# Reshaping a minibinder for a Hahella Knr4/Smi1-like protein

The starting design is a 70-residue, three-helix minibinder that lays its opening loop and first helix against a Knr4/Smi1-like domain-containing protein from Hahella.

Target: MKVGKYELPKEIDSLIESGIWPLTDDQEFAQHEKMLIEKSMLSRVVIDEAKIYFYKPPFLNAKKRIEYGDDIVLSKFDSNENIDPEKLIILGDFGAGSDSFWGVYYKDELSAPIVIKEKWNENGKRLGWVELFSNFSELCELLEK

Starting binder: MFDELSPRVQYHIIRSAARRLAAEGKIDSEEYRAVFDETARLLPKGYGAEPYKDDSGRLSEAKLRDLFNR

Here is the predicted structure of the unmutated complex.
Amino acid sequence: MKVGKYELPKEIDSLIESGIWPLTDDQEFAQHEKMLIEKSMLSRVVIDEAKIYFYKPPFLNAKKRIEYGDDIVLSKFDSNENIDPEKLIILGDFGAGSDSFWGVYYKDELSAPIVIKEKWNENGKRLGWVELFSNFSELCELLEK
Amino acid sequence: MFDELSPRVQYHIIRSAARRLAAEGKIDSEEYRAVFDETARLLPKGYGAEPYKDDSGRLSEAKLRDLFNR
């Protein structure tokens, strides 16, 4: 599965085939009853968020999402953060107002992507994009089977 | 392609654009509500819409926000 020139982690295809990663609208909606990552596990890894949501395909990079008119996503790309919206494929969000996203980031074409998320402080101030995992397999280890 | 996207992504894009236009004064509260009412198509098929309506039978923004933003 590709978005632009970037090949997505093959684990996504495997997780779809096993019924873990959502493929249909109904499968995506099921996350409101039970998250794909257990809440106690999420709290250990993502201390600034209470929920996590995984989008069903097709996926967009942040540039394409901005082209659709998502000005909230546009606001996440400040000149000070050296993050290229074309290289960020948004795979989900954290719920709380739909203003906090996560995805895979391709630092360059020769490297496997890292997992990044937006970080927030106690007062709700955005601190920018941070690395959550150095590789996608680490995220996959958290998914319930 | 837009209609094939995750319903959550479609909702976020529509809501973001409508909130910006309203904040800029380019649409009024009635126009904002009309854009919001269009998000009803993103709900699960069949009987899925009734839990997200208010007592008047109109789509509740609070309940839909709870669905797409929780």

The binder's Ser6 hydrogen-bonds to the target's Glu28, while its Arg8 lies against the target's Tyr53 and Tyr55. Farther along, binder residues Ile13, Ser16 and Arg20 meet the target stretch from Arg65 to Ile72.

All structures and binding outcomes here are computed, with nothing measured at the bench. Each mutant is compared with the parent sequence, the best design so far. Changes are always to the binder.

## Leu5 to Val, Ser6 to Thr

Problem: What do valine in place of Leu5 and threonine in place of Ser6 do?

Solution: Predicted affinity decreases sharply, and no reliable pose emerges. In the parent's opening loop, Leu5 touches the target's Leu60, and Ser6 meets its Glu28 and Tyr55. Either newly branched side chain could be responsible.

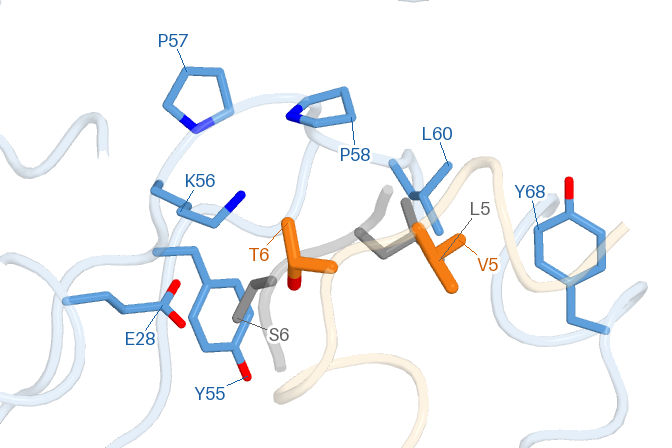
Val5 and Thr6 near target Glu28, Tyr55 and Leu60, with old side chains gray, new ones orange and target residues blue. Throughout, dashed lines are the polar contacts of just the one model drawn; some don't hold up in repeat predictions, and the text doesn't count them.

## Phe2 to Tyr, Leu5 to Val

Problem: What about tyrosine in place of Phe2, with valine in place of Leu5?

Solution: This mutant is predicted to bind worse. Tyr2 keeps the target's Tyr68, and Val5 touches its Pro58 and Leu60, but the binder's Arg8 backbone loses its hydrogen bond to target Glu28. Since Val5 permits a pose here, Thr6 was probably the greater trouble before.

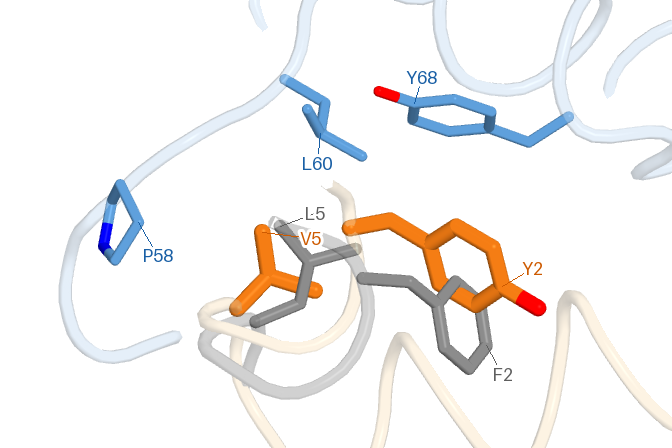
Tyr2 and Val5 near target Pro58, Leu60 and Tyr68.

## Ala17 to Val

Problem: How does valine in place of Ala17 fare?

Solution: It is predicted to stabilize the complex and becomes the parent sequence. Alanine, on the first helix, only grazes the target's Gly69. Valine rests against it, plausibly filling space beside a residue with no side chain.

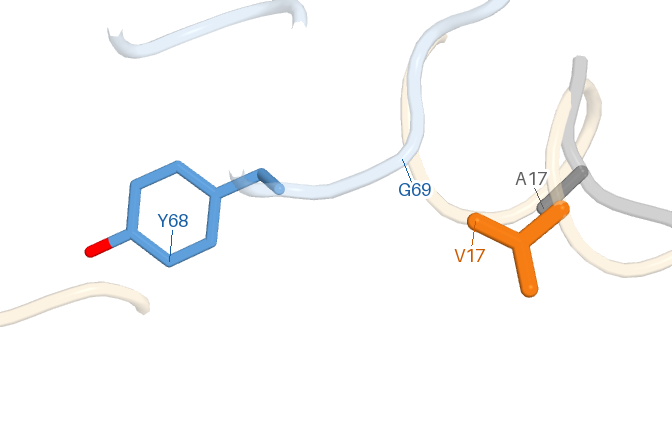
Val17 near target Tyr68 and Gly69.

## Ser6 to Met

Problem: What happens with methionine in place of Ser6?

Solution: It is expected to hurt badly, leaving no dependable pose. Methionine is longer and lacks the hydroxyl that serine offers the target's Glu28.

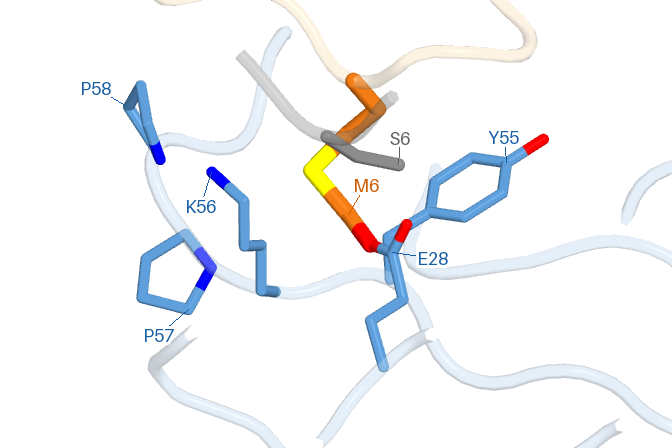
Met6 near target Glu28 and Tyr55.

## Pro7 to Met

Problem: And methionine in place of Pro7?

Solution: The mutant underperforms in silico. Met7 keeps proline's contacts with the target's Asp25 and Phe29 and adds a backbone hydrogen bond to Asp25. However, the binder's Ser6 slips off target Tyr55, and its Arg8 stops packing against target Glu28. Proline's rigidity may organize the start of this helix.

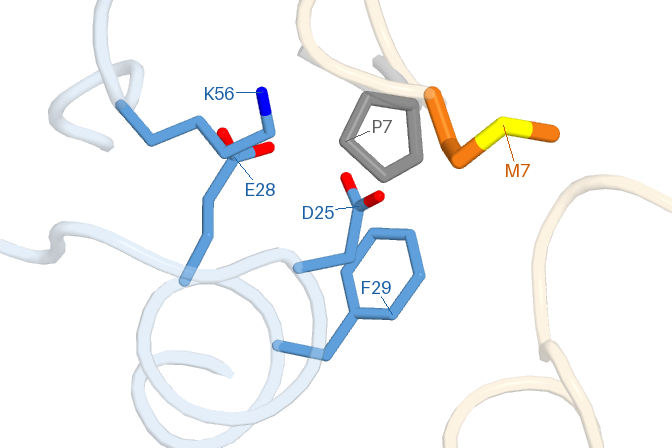
Met7 near target Asp25, Glu28 and Phe29.

## Leu42 to Met

Problem: What does methionine in place of Leu42 do?

Solution: Predicted affinity decreases. Either side chain, on the second helix, hardly reaches the target's Phe29. The binder's Leu67 and Phe68 both lose that ring, suggesting an indirect effect through helix packing.

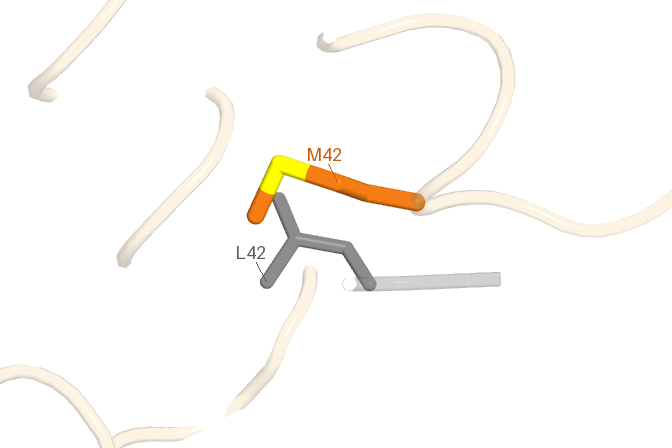
Met42, with no target residue close enough to draw.

## Leu67 to Asn

Problem: How about asparagine in place of Leu67?

Solution: The change is predicted to destabilize the complex. Leucine, on the third helix, lies against the target's Phe29, whereas asparagine just brushes its Asp99 in a shifted pose. The binder's Phe68 also leaves Phe29. A polar amide is probably a poor partner for that ring.

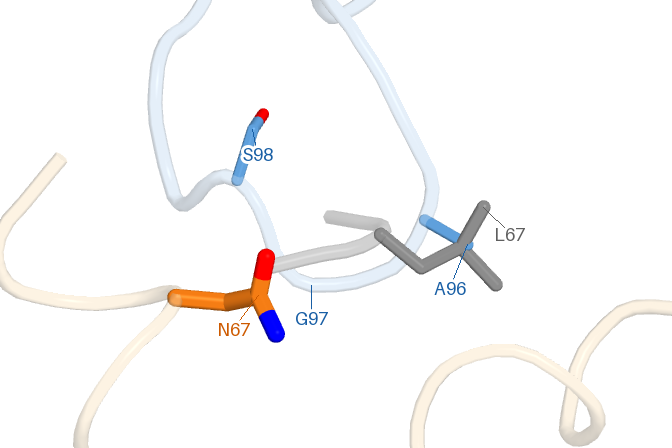
Asn67 near target Ala96, Gly97 and Ser98, with the old binder overlaid on the new pose.

## Leu5 to Arg

Problem: What follows from arginine in place of Leu5?

Solution: The mutant is predicted to bind much worse. Arg5 keeps the target's Leu60 and reaches its Tyr68, but the binder's Met1 and Glu4 leave target Pro58. A long, charged side chain may unsettle the loop on this hydrophobic patch.

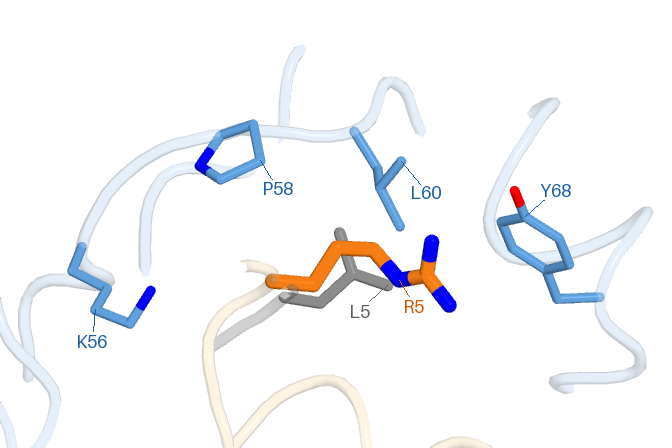
Arg5 near target Pro58, Leu60 and Tyr68.

## Ile13 to Asp

Problem: How does aspartate in place of Ile13 fare?

Solution: Predicted affinity decreases steeply. Isoleucine sits against the target's Tyr68 and Asp70; aspartate ends up at its Phe29 and His32 in a different pose. Lost hydrophobic contact and repulsion from Asp70 are likely causes.

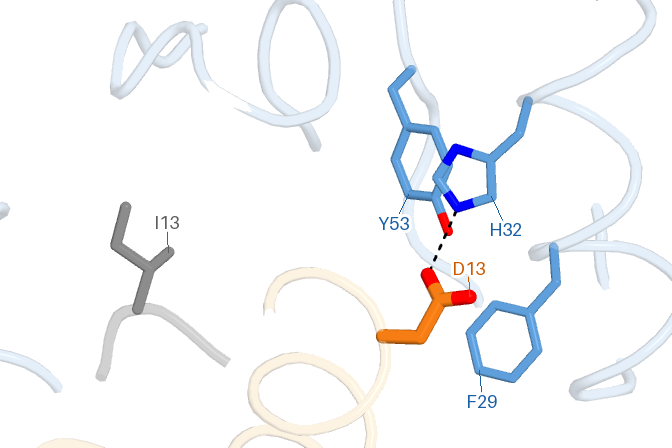
Asp13 near target Phe29 and His32, with the old binder overlaid on the new pose.

## Ser6 to Trp

Problem: What about tryptophan in place of Ser6?

Solution: It is predicted to destabilize the complex severely, with no trustworthy pose. Together with threonine and methionine, this suggests that the spot by the target's Glu28 and Tyr55 needs both serine's hydroxyl and its small size.

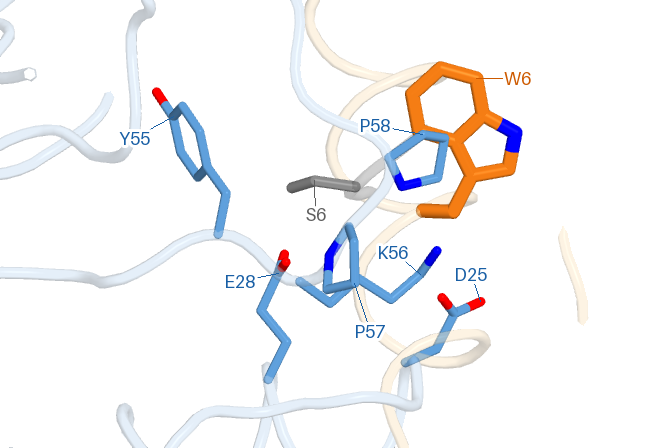
Trp6 near target Glu28 and Tyr55, overlaid on the parent's pose.

## Ser16 to Tyr

Problem: What does tyrosine in place of Ser16 do?

Solution: The mutant greatly underperforms in silico and finds no convincing pose. Serine hydrogen-bonds to the target's Asp70 at close range. Tyrosine also has a hydroxyl, but its ring probably will not fit.

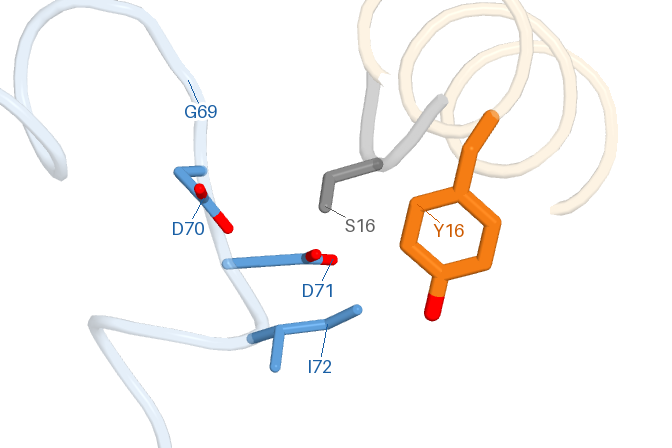
Tyr16 near target Asp70, Asp71 and Ile72, overlaid on the parent's pose.

## Glu4 to Phe

Problem: And phenylalanine in place of Glu4?

Solution: It is expected to hurt. Both residues touch the target's Pro58 and bond through their backbone to its Lys56. The binder's Met1 loses Pro58, but other contacts appear, so the interface offers no clear explanation.

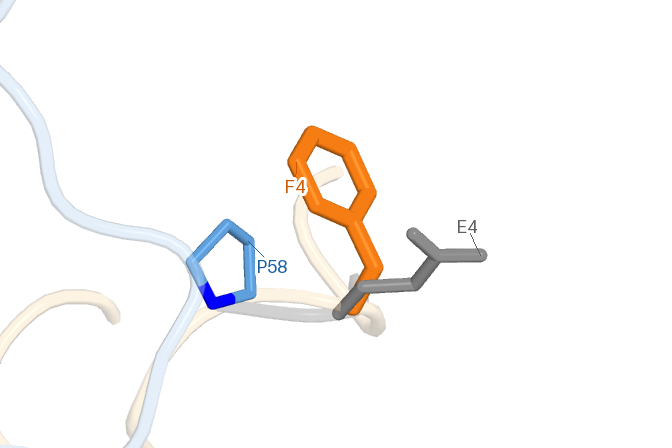
Phe4 near target Pro58.

## Arg8 to Gln, Ile13 to Met

Problem: What happens with glutamine in place of Arg8 and methionine in place of Ile13?

Solution: The pair is predicted to bind far worse. Gln8 loses the target's Glu28 and trades a salt bridge with its Asp93 for a hydrogen bond. Met13 keeps isoleucine's partners, adding target Arg65, while the binder's Phe2, Val17 and Pro44 lose contacts. The missing charge may matter, but neither change is isolated.

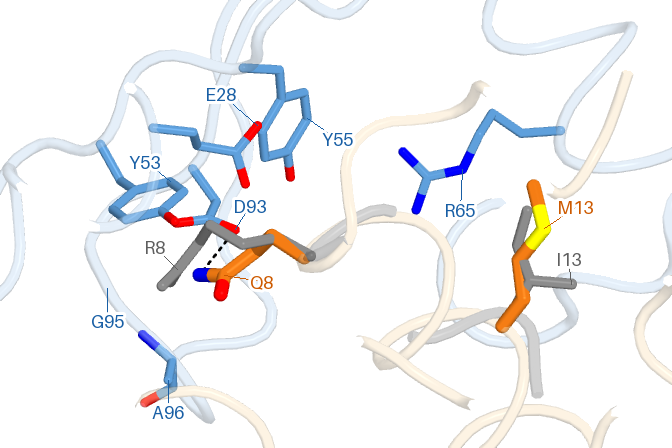
Gln8 and Met13 near target Glu28, Arg65 and Asp93.

## Met1 to Glu, Ile14 to Leu

Problem: How do glutamate in place of Met1 and leucine in place of Ile14 fare?

Solution: Predicted affinity increases, and both enter the parent sequence. Met1 touched the target's Pro58; Glu1 only skims its Tyr68. Position 14 makes no lasting target contact either way. The pose shifts: the binder's Tyr11 gains packing and a hydrogen bond at target Ala96, while its Arg8 bonds to the backbone of target Glu28 and loses the Asp93 salt bridge. Neither change can take sole credit.

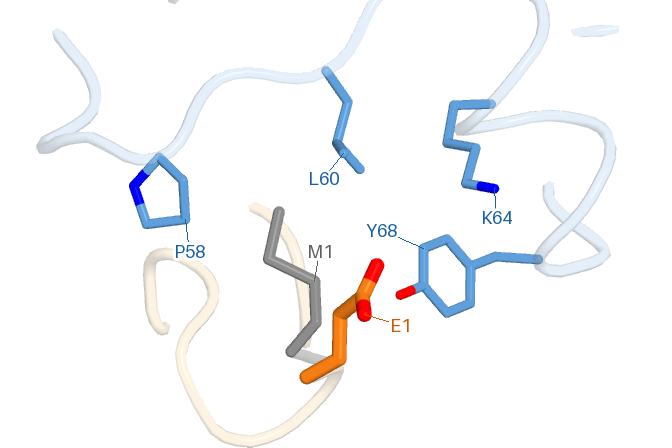
Glu1 near target Pro58, Lys64 and Tyr68.

## Arg8 to Lys, Arg15 to Glu

Problem: What about lysine in place of Arg8 and glutamate in place of Arg15?

Solution: Together they are expected to hurt greatly. Lys8 pairs with the target's Asp93 but loses its Glu28. Glu15 gives up arginine's salt bridge to target Asp99, and the binder's Tyr11 and His12 leave target Ala96. A negative charge probably suits this acidic surface poorly, though either change could contribute.

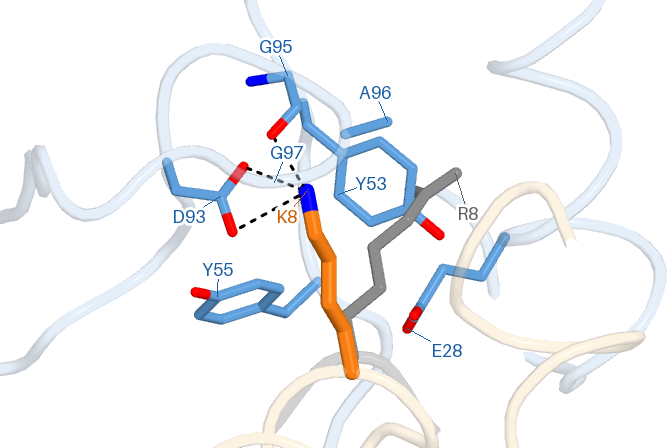
Lys8 near target Glu28, Tyr53, Tyr55 and Asp93.

## Gly46 to Thr

Problem: What does threonine in place of Gly46 do?

Solution: The mutant outperforms in silico and becomes the parent sequence. Glycine, on the second helix, scarcely meets the target's Phe29; threonine packs against the ring, probably filling a gap. The binder's Arg8 also gains a salt bridge to target Glu28, and its Leu67 reaches target Ala96.

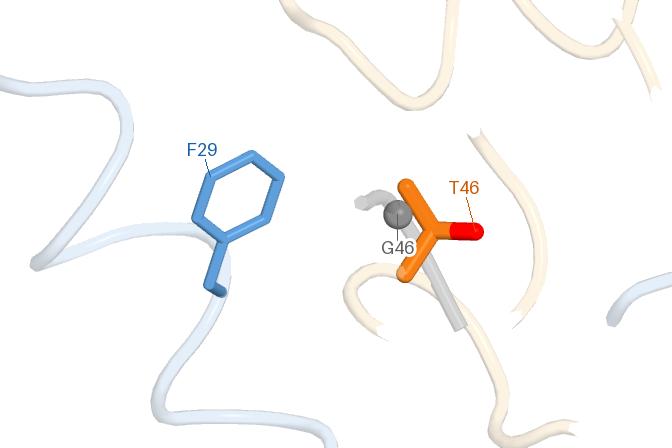
Thr46 near target Phe29.

## Val9 to Ala

Problem: And alanine in place of Val9?

Solution: Predicted affinity is essentially unchanged, so the parent sequence stays. Alanine keeps the target's Tyr55 but loses its Arg65. New contacts from the binder's His12 and Arg15 to target Gly95 and Gly97 may compensate.

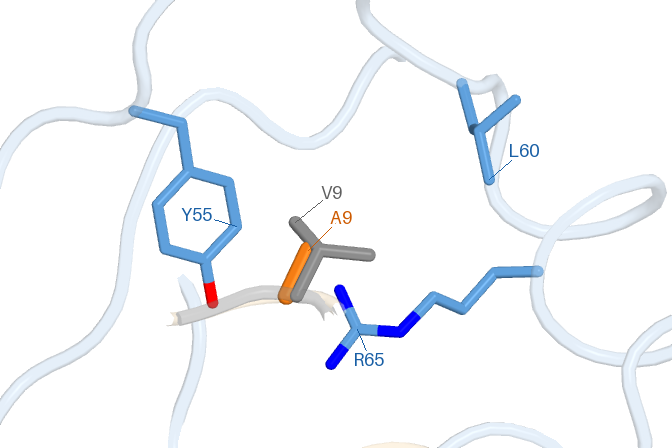
Ala9 near target Tyr55, Leu60 and Arg65.

## Arg15 to Tyr

Problem: How does tyrosine in place of Arg15 fare?

Solution: It is predicted to bind worse. Tyrosine lies against the target's Ile72 instead of forming a salt bridge with its Asp99, and the binder's Tyr11, His12 and Leu67 lose target Ala96. As with glutamate here, losing the bridge may loosen the neighboring contacts.

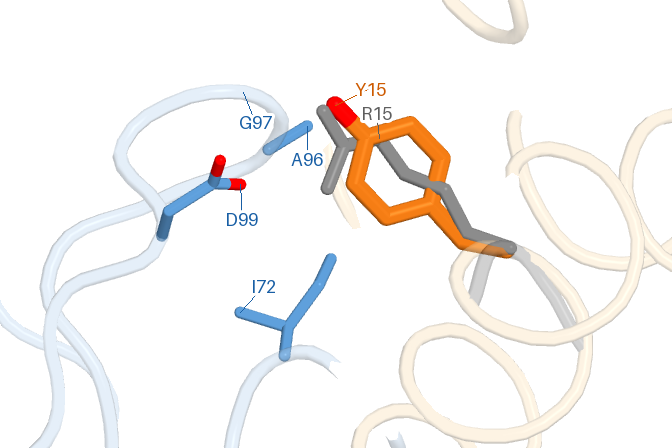
Tyr15 near target Ile72, Ala96 and Asp99.

## The resulting design

The best design carries Glu1, Leu14, Val17 and Thr46. It is predicted to bind far better than the starting design, with a confidently modelled interface.

Final binder: EFDELSPRVQYHILRSVARRLAAEGKIDSEEYRAVFDETARLLPKTYGAEPYKDDSGRLSEAKLRDLFNR

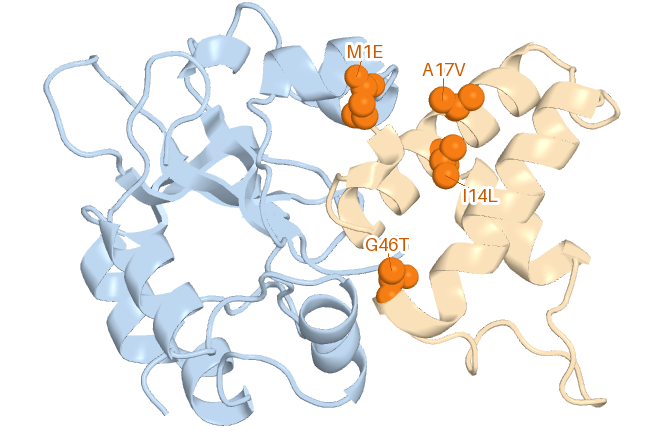
The final complex, with the target pale blue, the binder pale orange and changed side chains as orange spheres.

## What this target wants

The predictions favor small hydroxyl side chains at binder positions 6 and 16, where serines bond to the target's Glu28 and Asp70. They favor arginine at binder positions 8 and 15, facing target Glu28 and Asp99, although Arg8 was only changed alongside other residues.

The binder's Leu5 and Ile13 supply hydrophobic packing around target Leu60 and Tyr68, and Pro7 and Leu67 are worth keeping. Its Tyr11, His12 and Tyr47 gather around target Ala96, though none was varied. Modest added bulk is expected to help at binder positions 17 and 46, while position 9 tolerates alanine.

The predictions argue against enlarging either serine, putting charge at binder positions 5 or 13, or giving up the salt bridge from position 15.